Biochemist: The target is the immunity protein Imm1 from Pseudonocardiaceae, and the binder is a minibinder of 65 residues.

Target sequence: MTLVAAVPTFRDGVPGGETVDVTNDEDVTRLVELLAQPWADTGSIQTDDAVLDVHVHDRWGYLLYSGEGGYLVTDGDPDSPAVPSEVGFPAGSGLPVERITGALREFVRTRRLPSAVQWRDAG

Starting design: MKKLSILELIRKAKKIIEEVKEEYGILAYVPGTRLKKIAEETNNDEEEFKKKVKEYVEKMAKEYQ

Modelled complex:
């Protein structure tokens, strides 16, 4: 089954949503570019067994995993800012966006908790 | 009342997301934080969980239109 990412948007005062089919590394690149837009909010990818929430801001990337491996957030750079969205990423959970891009590619290929980044309990 | 594992929550939410997509033509996922919040609010009652998830997904689908 092809994975689909859903990204909430808010453009010119109008709420909306965009979807990205995610089948390969280039699709992940397009997804990250979409998430980096100032009008894009936290996106999600869902499999049969997991939800991966993804946020990108100011070249920081954030992942929140919910699934068999646990309820986990990226264990990131202590200088990374908090994301106060509905998903809510704590300060220190962000990584350079290139790192979460690699983790996203791994997730798309394996459908499992990526090993490309470090994780900590999200609560 | 039945207590649900995180895997069961994800799978039940997926079915509802698919139902709403068929009805509205719009895909709207439930973030992991929202799934856990709804499970807590409903004390893992399966029927109340499904009801709240459907309300959330329909709200989001309507916003995406």
């Amino acid at each position: 089954m092809t994975l689909v990412a859903a990204v909430p948007t808010f453009r010119d005062g109008v709420p909306g949503g965009e979807t990205v089919d995610v089948t390969n590394d280039e699709d992940v690149t397009r997804l990250v570019e979409l998430l980096a837009q100032p009008w894009a909010d936290t996106g999600s990818i869902q499999t049969d067994d997991a939800v991966l929430d993804v946020h990108v801001h100011d070249r920081w990337g954030y992942l929140l995993y919910s699934g068999e491996g646990g309820y986990l957030v990226t264990d990131g750079d202590p200088d990374s800012p908090a994301v106060p969205s509905e998903v809510g990423f704590p300060a220190g959970s962000g990584l350079p966006v290139e790192r979460i891009t690699g983790a996203l590619r791994e997730f798309v290929r394996t459908r499992r908790l990526p090993s490309a980044v470090q994780w900590r309990d999200a609560g | 009342m039945k207590k649900l594992s995180i895997l069961e929550l994800i799978r039940k939410a997926k079915k509802i997301i698919e139902e709403v997509k068929e009805e509205y033509g719009i895909l709207a996922y439930v973030p992991g934080t929202r799934l856990k919040k709804i499970a807590e609010e409903t004390n893992n009652d399966e029927e109340e969980f499904k009801k709240k998830v459907k309300e959330y997904v329909e709200k989001m689908a309507k916003e995406y239109q």

Where do they meet?

Structural biologist: The site spans several target strands and adjoining loops, with acidic residues alongside small nonpolar ones. The binder faces it with three helices and the loop between the first two. All structures and changes in binding discussed here are computed, and none has been checked by experiment.

Biochemist: Each round edits the best design so far, the reference. What does Y29P do?

Structural biologist: It is predicted to be tolerated, with no gain, so the reference stands. Tyr29, in the binder's loop, hydrogen-bonds to the backbone of target Val4 and lies against Val4, Ala6, Ser44, Ile45 and Gln46. Proline retains only Ala6, Ser44 and Gln46, which suggests the hydrogen bond is dispensable.

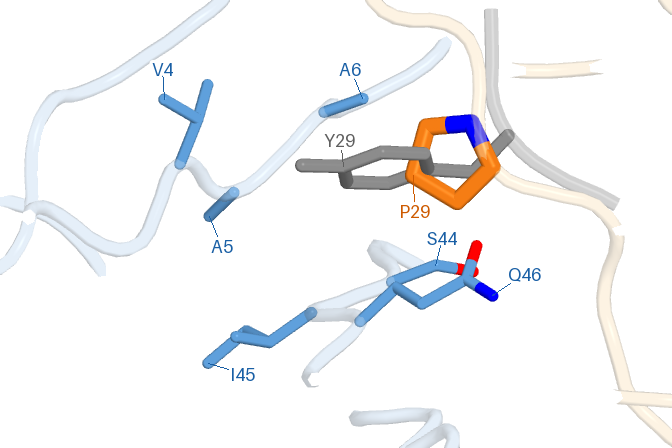
Y29P near target Val4, Ala6, Ser44 and Gln46, with the old side chain gray, the new one orange and target residues blue. Only one of the repeated predictions is pictured each time, with dashes for its possible hydrogen bonds; the description keeps to bonds found in a majority of the models.

Biochemist: And I10L, in helix 1?

Structural biologist: Predicted affinity is lower. Binder Ile10 sits against target Asp49, Ala50 and Val51, and its backbone hydrogen-bonds to Gln46. The leucine variant cannot be placed reliably. Since the two side chains differ only in branching, shape may matter here.

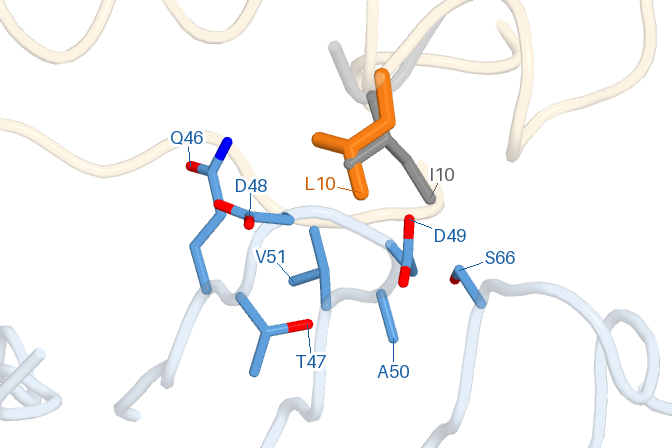
I10L beside target Gln46, Asp49, Ala50 and Val51.

Biochemist: What about V30E, in the loop?

Structural biologist: It is inferior by the score. Binder Val30 only grazes target Val51, and the variant's binding mode is uncertain. An added negative charge may be unwelcome near an acidic site, but the contacts do not settle that.

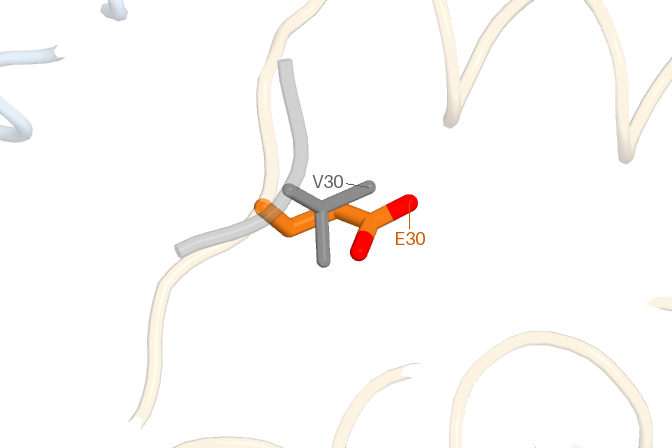
V30E, with no target residue near enough to draw.

Biochemist: How does K36E fare in helix 2?

Structural biologist: It is predicted to be severely damaging. Binder Lys36 rests on target Tyr71, and with glutamate no dependable complex emerges. The shorter side chain may lose that contact, and its reversed charge probably repels the acidic site.

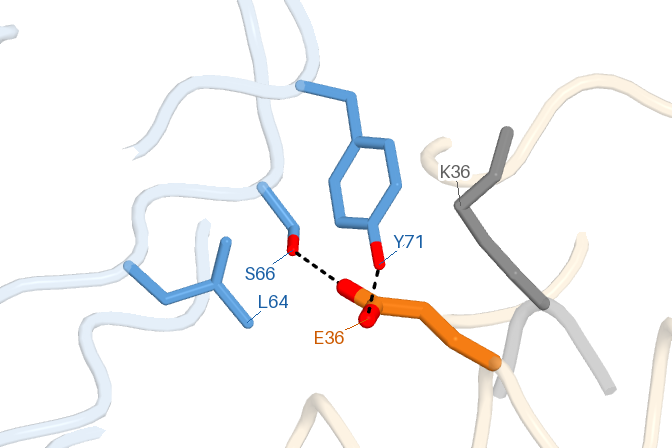
K36E with target Leu64, Ser66 and Tyr71.

Biochemist: And T33Y, in the same helix?

Structural biologist: Predicted affinity is about the same, so threonine stays. Binder Thr33 touches target Val87; tyrosine keeps that contact and also reaches Glu86, hydrogen-bonding to it. Losses elsewhere may cancel the gain, including binder Pro31 against target Val87 and the backbone bond from binder Ile10 to target Gln46.

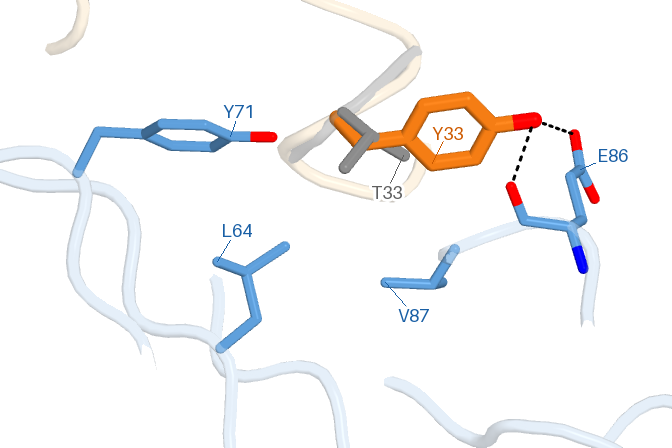
T33Y among target Leu64, Tyr71, Glu86 and Val87.

Biochemist: What happens with R34K?

Structural biologist: It comes out level by the score and is not adopted. Either side chain at this helix 2 position forms a salt bridge with target Glu86, so the positive charge appears to matter more than the group carrying it.

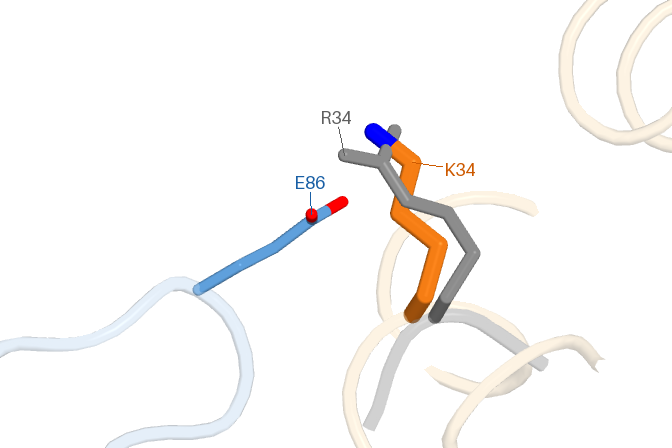
R34K next to target Glu86.

Biochemist: Back in helix 1, what does I10F give?

Structural biologist: Lower predicted affinity. There is no trustworthy placement to inspect, but an aromatic ring may fit poorly where isoleucine meets target Asp49, Ala50 and Val51. Together with leucine, it suggests that being hydrophobic is not enough here.

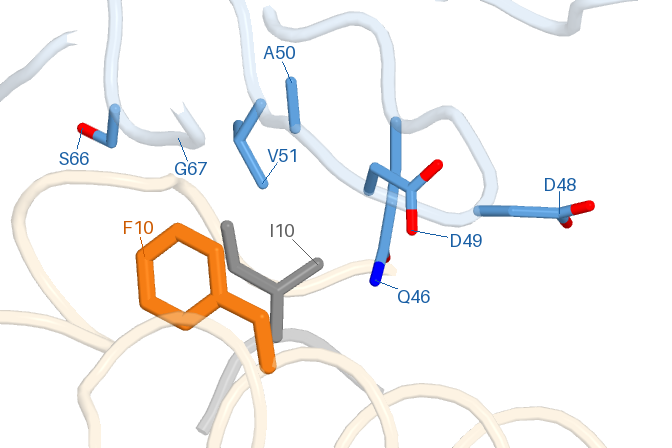
I10F near target Gln46, Asp49, Ala50, Val51 and Ser66.

Biochemist: And the pair L27P/Y64L?

Structural biologist: The pair is predicted to be damaging. Leu27 in the binder's loop contacts target Val4 and Thr19, while Tyr64 in helix 3 covers target Pro8, Gly16 and Gly17. Proline restricts the backbone and leucine removes a flat ring, but the variant's position is unresolved and neither edit can be blamed alone.

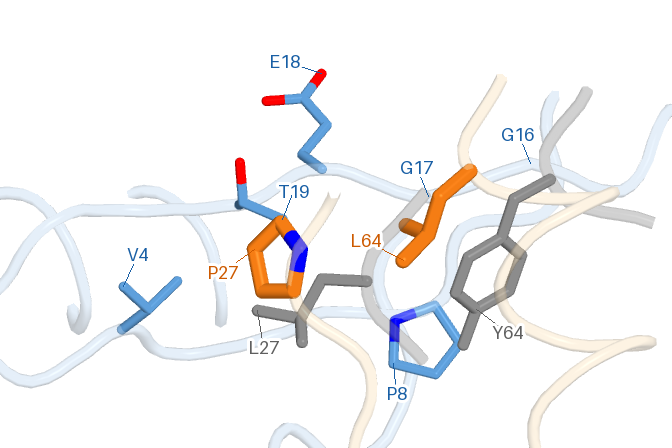
L27P/Y64L with target Val4, Pro8, Gly16, Gly17 and Thr19.

Biochemist: How about K14P?

Structural biologist: By the score, it is inferior. Binder Lys14 forms a salt bridge with target Asp48. Proline removes the charge and lacks the backbone hydrogen that helix 1 would use for its own bonding. Either could contribute, though the model gives no clear arrangement.

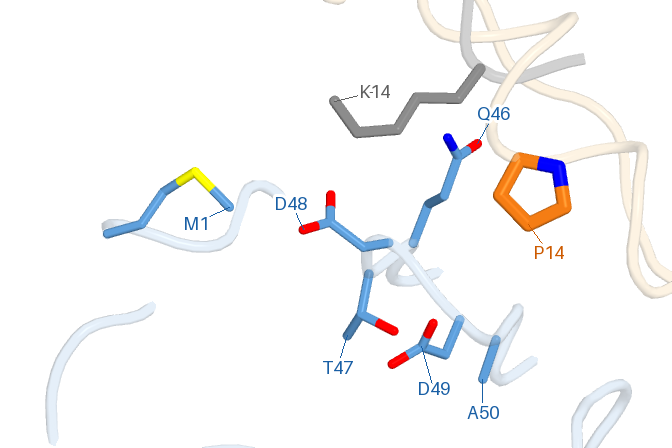
K14P beside target Gln46, Thr47, Asp48 and Asp49.

Biochemist: And A13H, next door?

Structural biologist: Predicted affinity is lower here too. Binder Ala13 has no consistent target contact and the variant docks ambiguously, so contacts do not explain this. Histidine might crowd the binder's own fold.

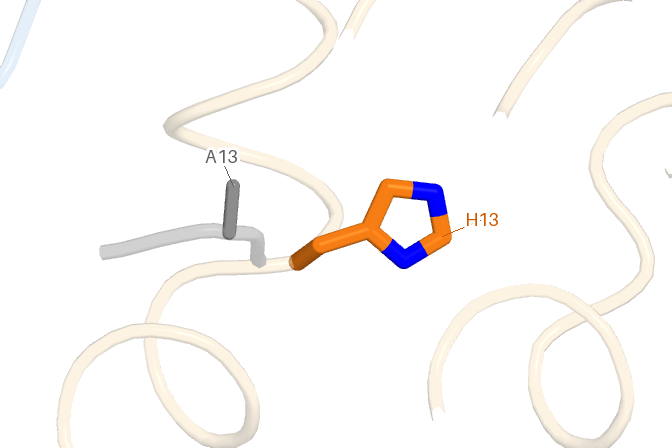
A13H laid onto the earlier design's pose, with no target residue close enough to show.

Biochemist: What does L7K do?

Structural biologist: It is predicted to be advantageous and becomes the reference. Leu7 in helix 1 lies against target Asp49 and Glu68, a nonpolar side chain beside acids. Lysine keeps the Asp49 contact and forms a salt bridge with Glu68, plausibly a better chemical match. Binder Ile6 also gains contact with target Gly70 and Tyr71.

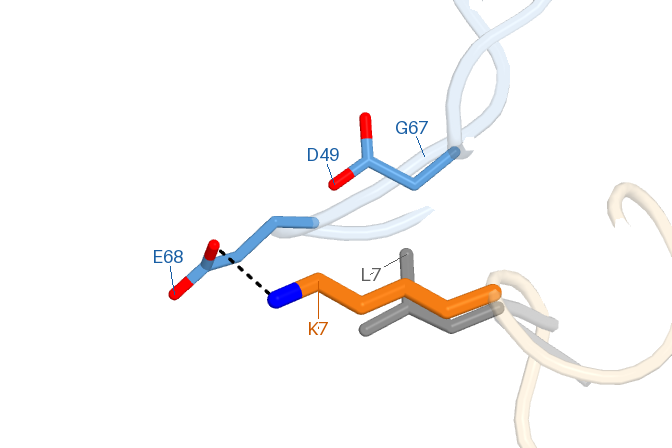
L7K with target Asp49, Gly67 and Glu68.

Biochemist: With Lys7 carried forward, what about Y64F?

Structural biologist: That edit is inferior by the score. Without the hydroxyl, the binder's ring keeps target Gly16 but loses Pro8 and Gly17. The binder's loop changes too, with Leu27 leaving target Val4 and Tyr29 losing its hydrogen bond there. The hydroxyl may help seat this side of the interface.

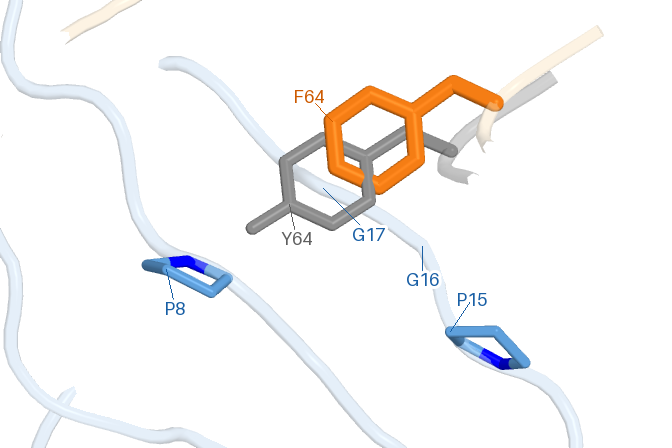
Y64F near target Pro8, Pro15, Gly16 and Gly17.

Biochemist: And Y29F/E63Y?

Structural biologist: Together they lower predicted affinity. Phenylalanine cannot make binder Tyr29's hydrogen bond to target Val4, while Glu63 in helix 3 only brushes target Pro15 beforehand. The new contacts cannot be read reliably, and this round does not separate the edits.

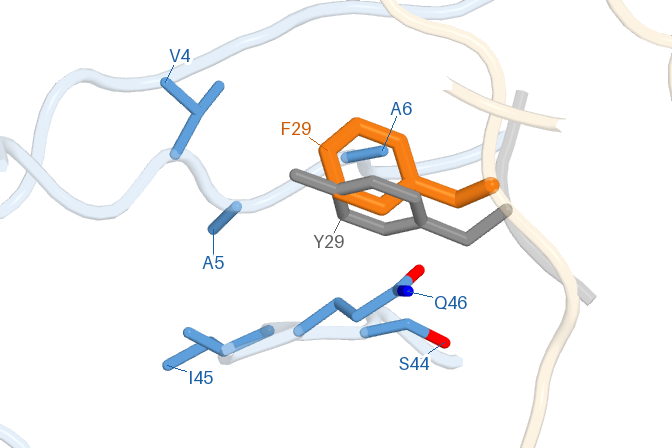
Y29F among target Val4, Ala6, Ser44, Ile45 and Gln46.

Biochemist: What comes of T33S/E63Y?

Structural biologist: This combination is predicted to be damaging. Binder residue 33 trades contact with target Leu64 for Val87 and a backbone hydrogen bond to Asp53, and binder Tyr63 settles on target Pro15. However, binder Ile10 loses both its packing and its backbone bond with target Gln46, which may outweigh the local gains.

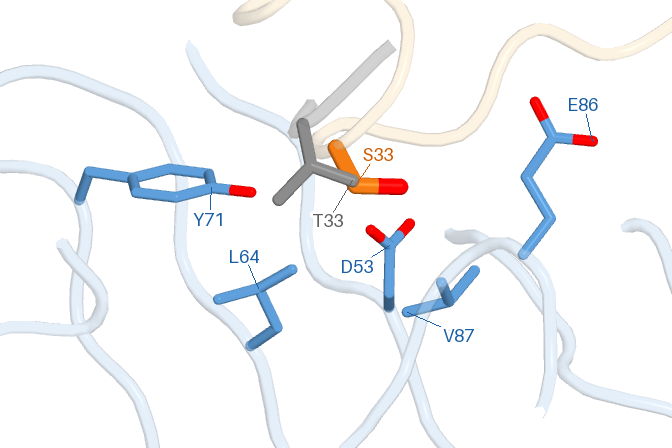
T33S with target Asp53, Leu64, Tyr71 and Val87.

Biochemist: How does Y29M/Y56R compare?

Structural biologist: Predicted affinity is higher, and both edits enter the reference. Binder Met29 gives up target Val4 and Ala5 but still lies along Ala6, Ser44, Ile45 and Gln46. In helix 3, Tyr56 hardly reaches target Glu86, whereas arginine forms a salt bridge with it. Binder Lys7 also gains a bridge to target Asp49. Charge pairing is a plausible explanation, but neither edit is tested alone.

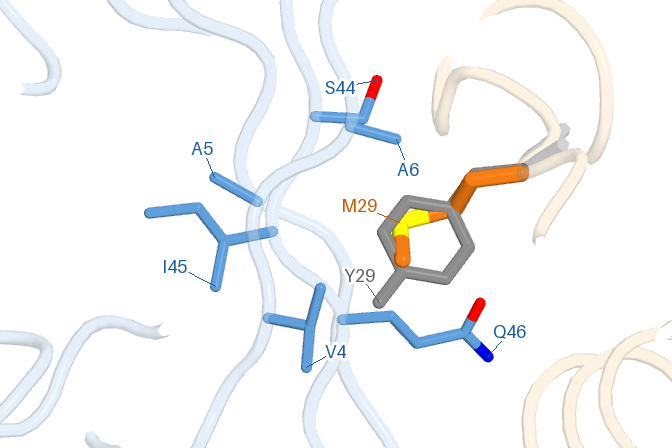
Y29M beside target Val4, Ala6, Ser44, Ile45 and Gln46.

Biochemist: And T33S by itself, on that reference?

Structural biologist: It is superior by the score and is kept. Serine preserves the backbone bond to target Asp53 and the contact with Val87, while dropping threonine's hydrogen bond to Tyr71. Binder Ile10 gains contact with target Val51. Perhaps the binder seats a little differently, though bulky tyrosine's earlier tolerance argues against a simple size rule.

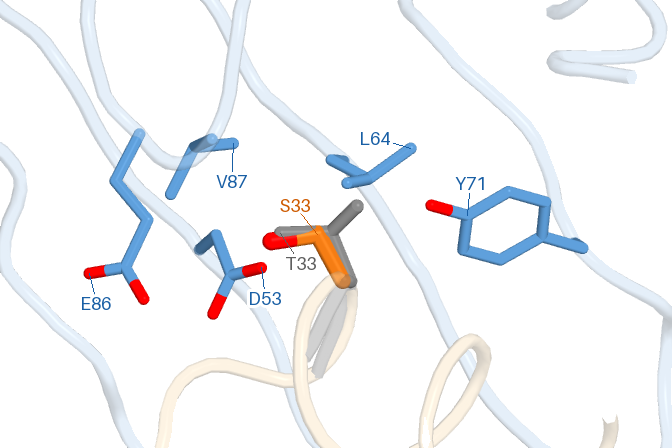
T33S near target Asp53, Tyr71, Glu86 and Val87.

Biochemist: What is the effect of K14Q?

Structural biologist: It is predicted to be damaging. Binder Lys14 touches target Gln46 and Thr47 and pairs with Asp48; glutamine keeps only Gln46. The salt bridge from binder Arg11 to target Asp49 disappears as well. Glutamine suits a helix, so lost charge is the likely cause it shares with proline.

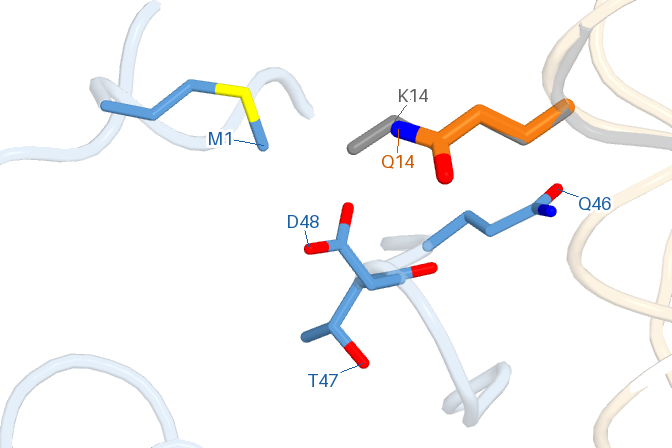
K14Q with target Gln46, Thr47 and Asp48.

Biochemist: And E63Y by itself?

Structural biologist: Predicted affinity is higher, making this the reference. Binder Tyr63 rests against target Pro15, which glutamate scarcely reaches, and binder Lys14 adds packing against target Asp48. Aromatic rings sit well on proline, and removing a negative charge may also help. Thus T33S and E63Y, unfavorable together earlier, help in succession once Y29M/Y56R is present, suggesting that their effect depends on the surrounding sequence.

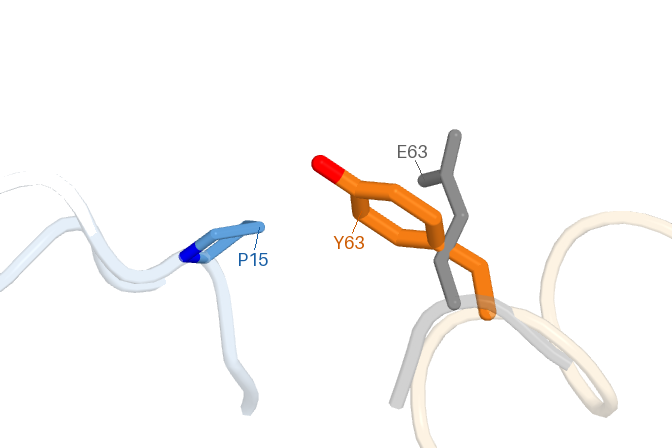
E63Y next to target Pro15.

Biochemist: Which design is best overall?

Structural biologist: The one carrying L7K/Y29M/T33S/Y56R/E63Y. It is far superior to the start by the score, and its interface is predicted with confidence.

Final design: MKKLSIKELIRKAKKIIEEVKEEYGILAMVPGSRLKKIAEETNNDEEEFKKKVKERVEKMAKYYQ

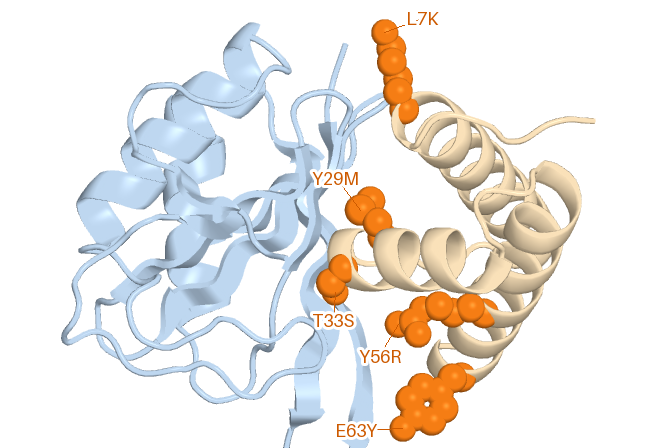
The whole final complex, with the target pale blue, the binder pale orange and side chains that differ from the start as orange spheres.

Biochemist: So what does this target want from a binder?

Structural biologist: The predictions favor positive side chains facing its acidic loops: binder Lys7 at target Asp49 and Glu68, Arg11 at Asp49, Lys14 at Asp48, and Arg34 and Arg56 at Glu86. Lysine also serves at position 34.

They also favor well-fitted packing. Binder Ile10 lies by target Gln46, Asp49 and Ala50, and Lys36 on target Tyr71. The binder's loop sets Leu27 on target Val4 and Met29 across Ala6, Ser44 and Ile45, where no aromatic ring seems required. Binder Gly32 and Ser33 offer backbone bonds to target Asp53, while tyrosines at 63 and 64 cover target Pro15 and Gly16.

They disfavor glutamate at binder position 30 and especially 36, losing the charge at 14, leucine or phenylalanine at 10, histidine at 13, and removing the hydroxyl at 64. Edits that fare poorly in one sequence can still be worth revisiting after other parts of the interface change.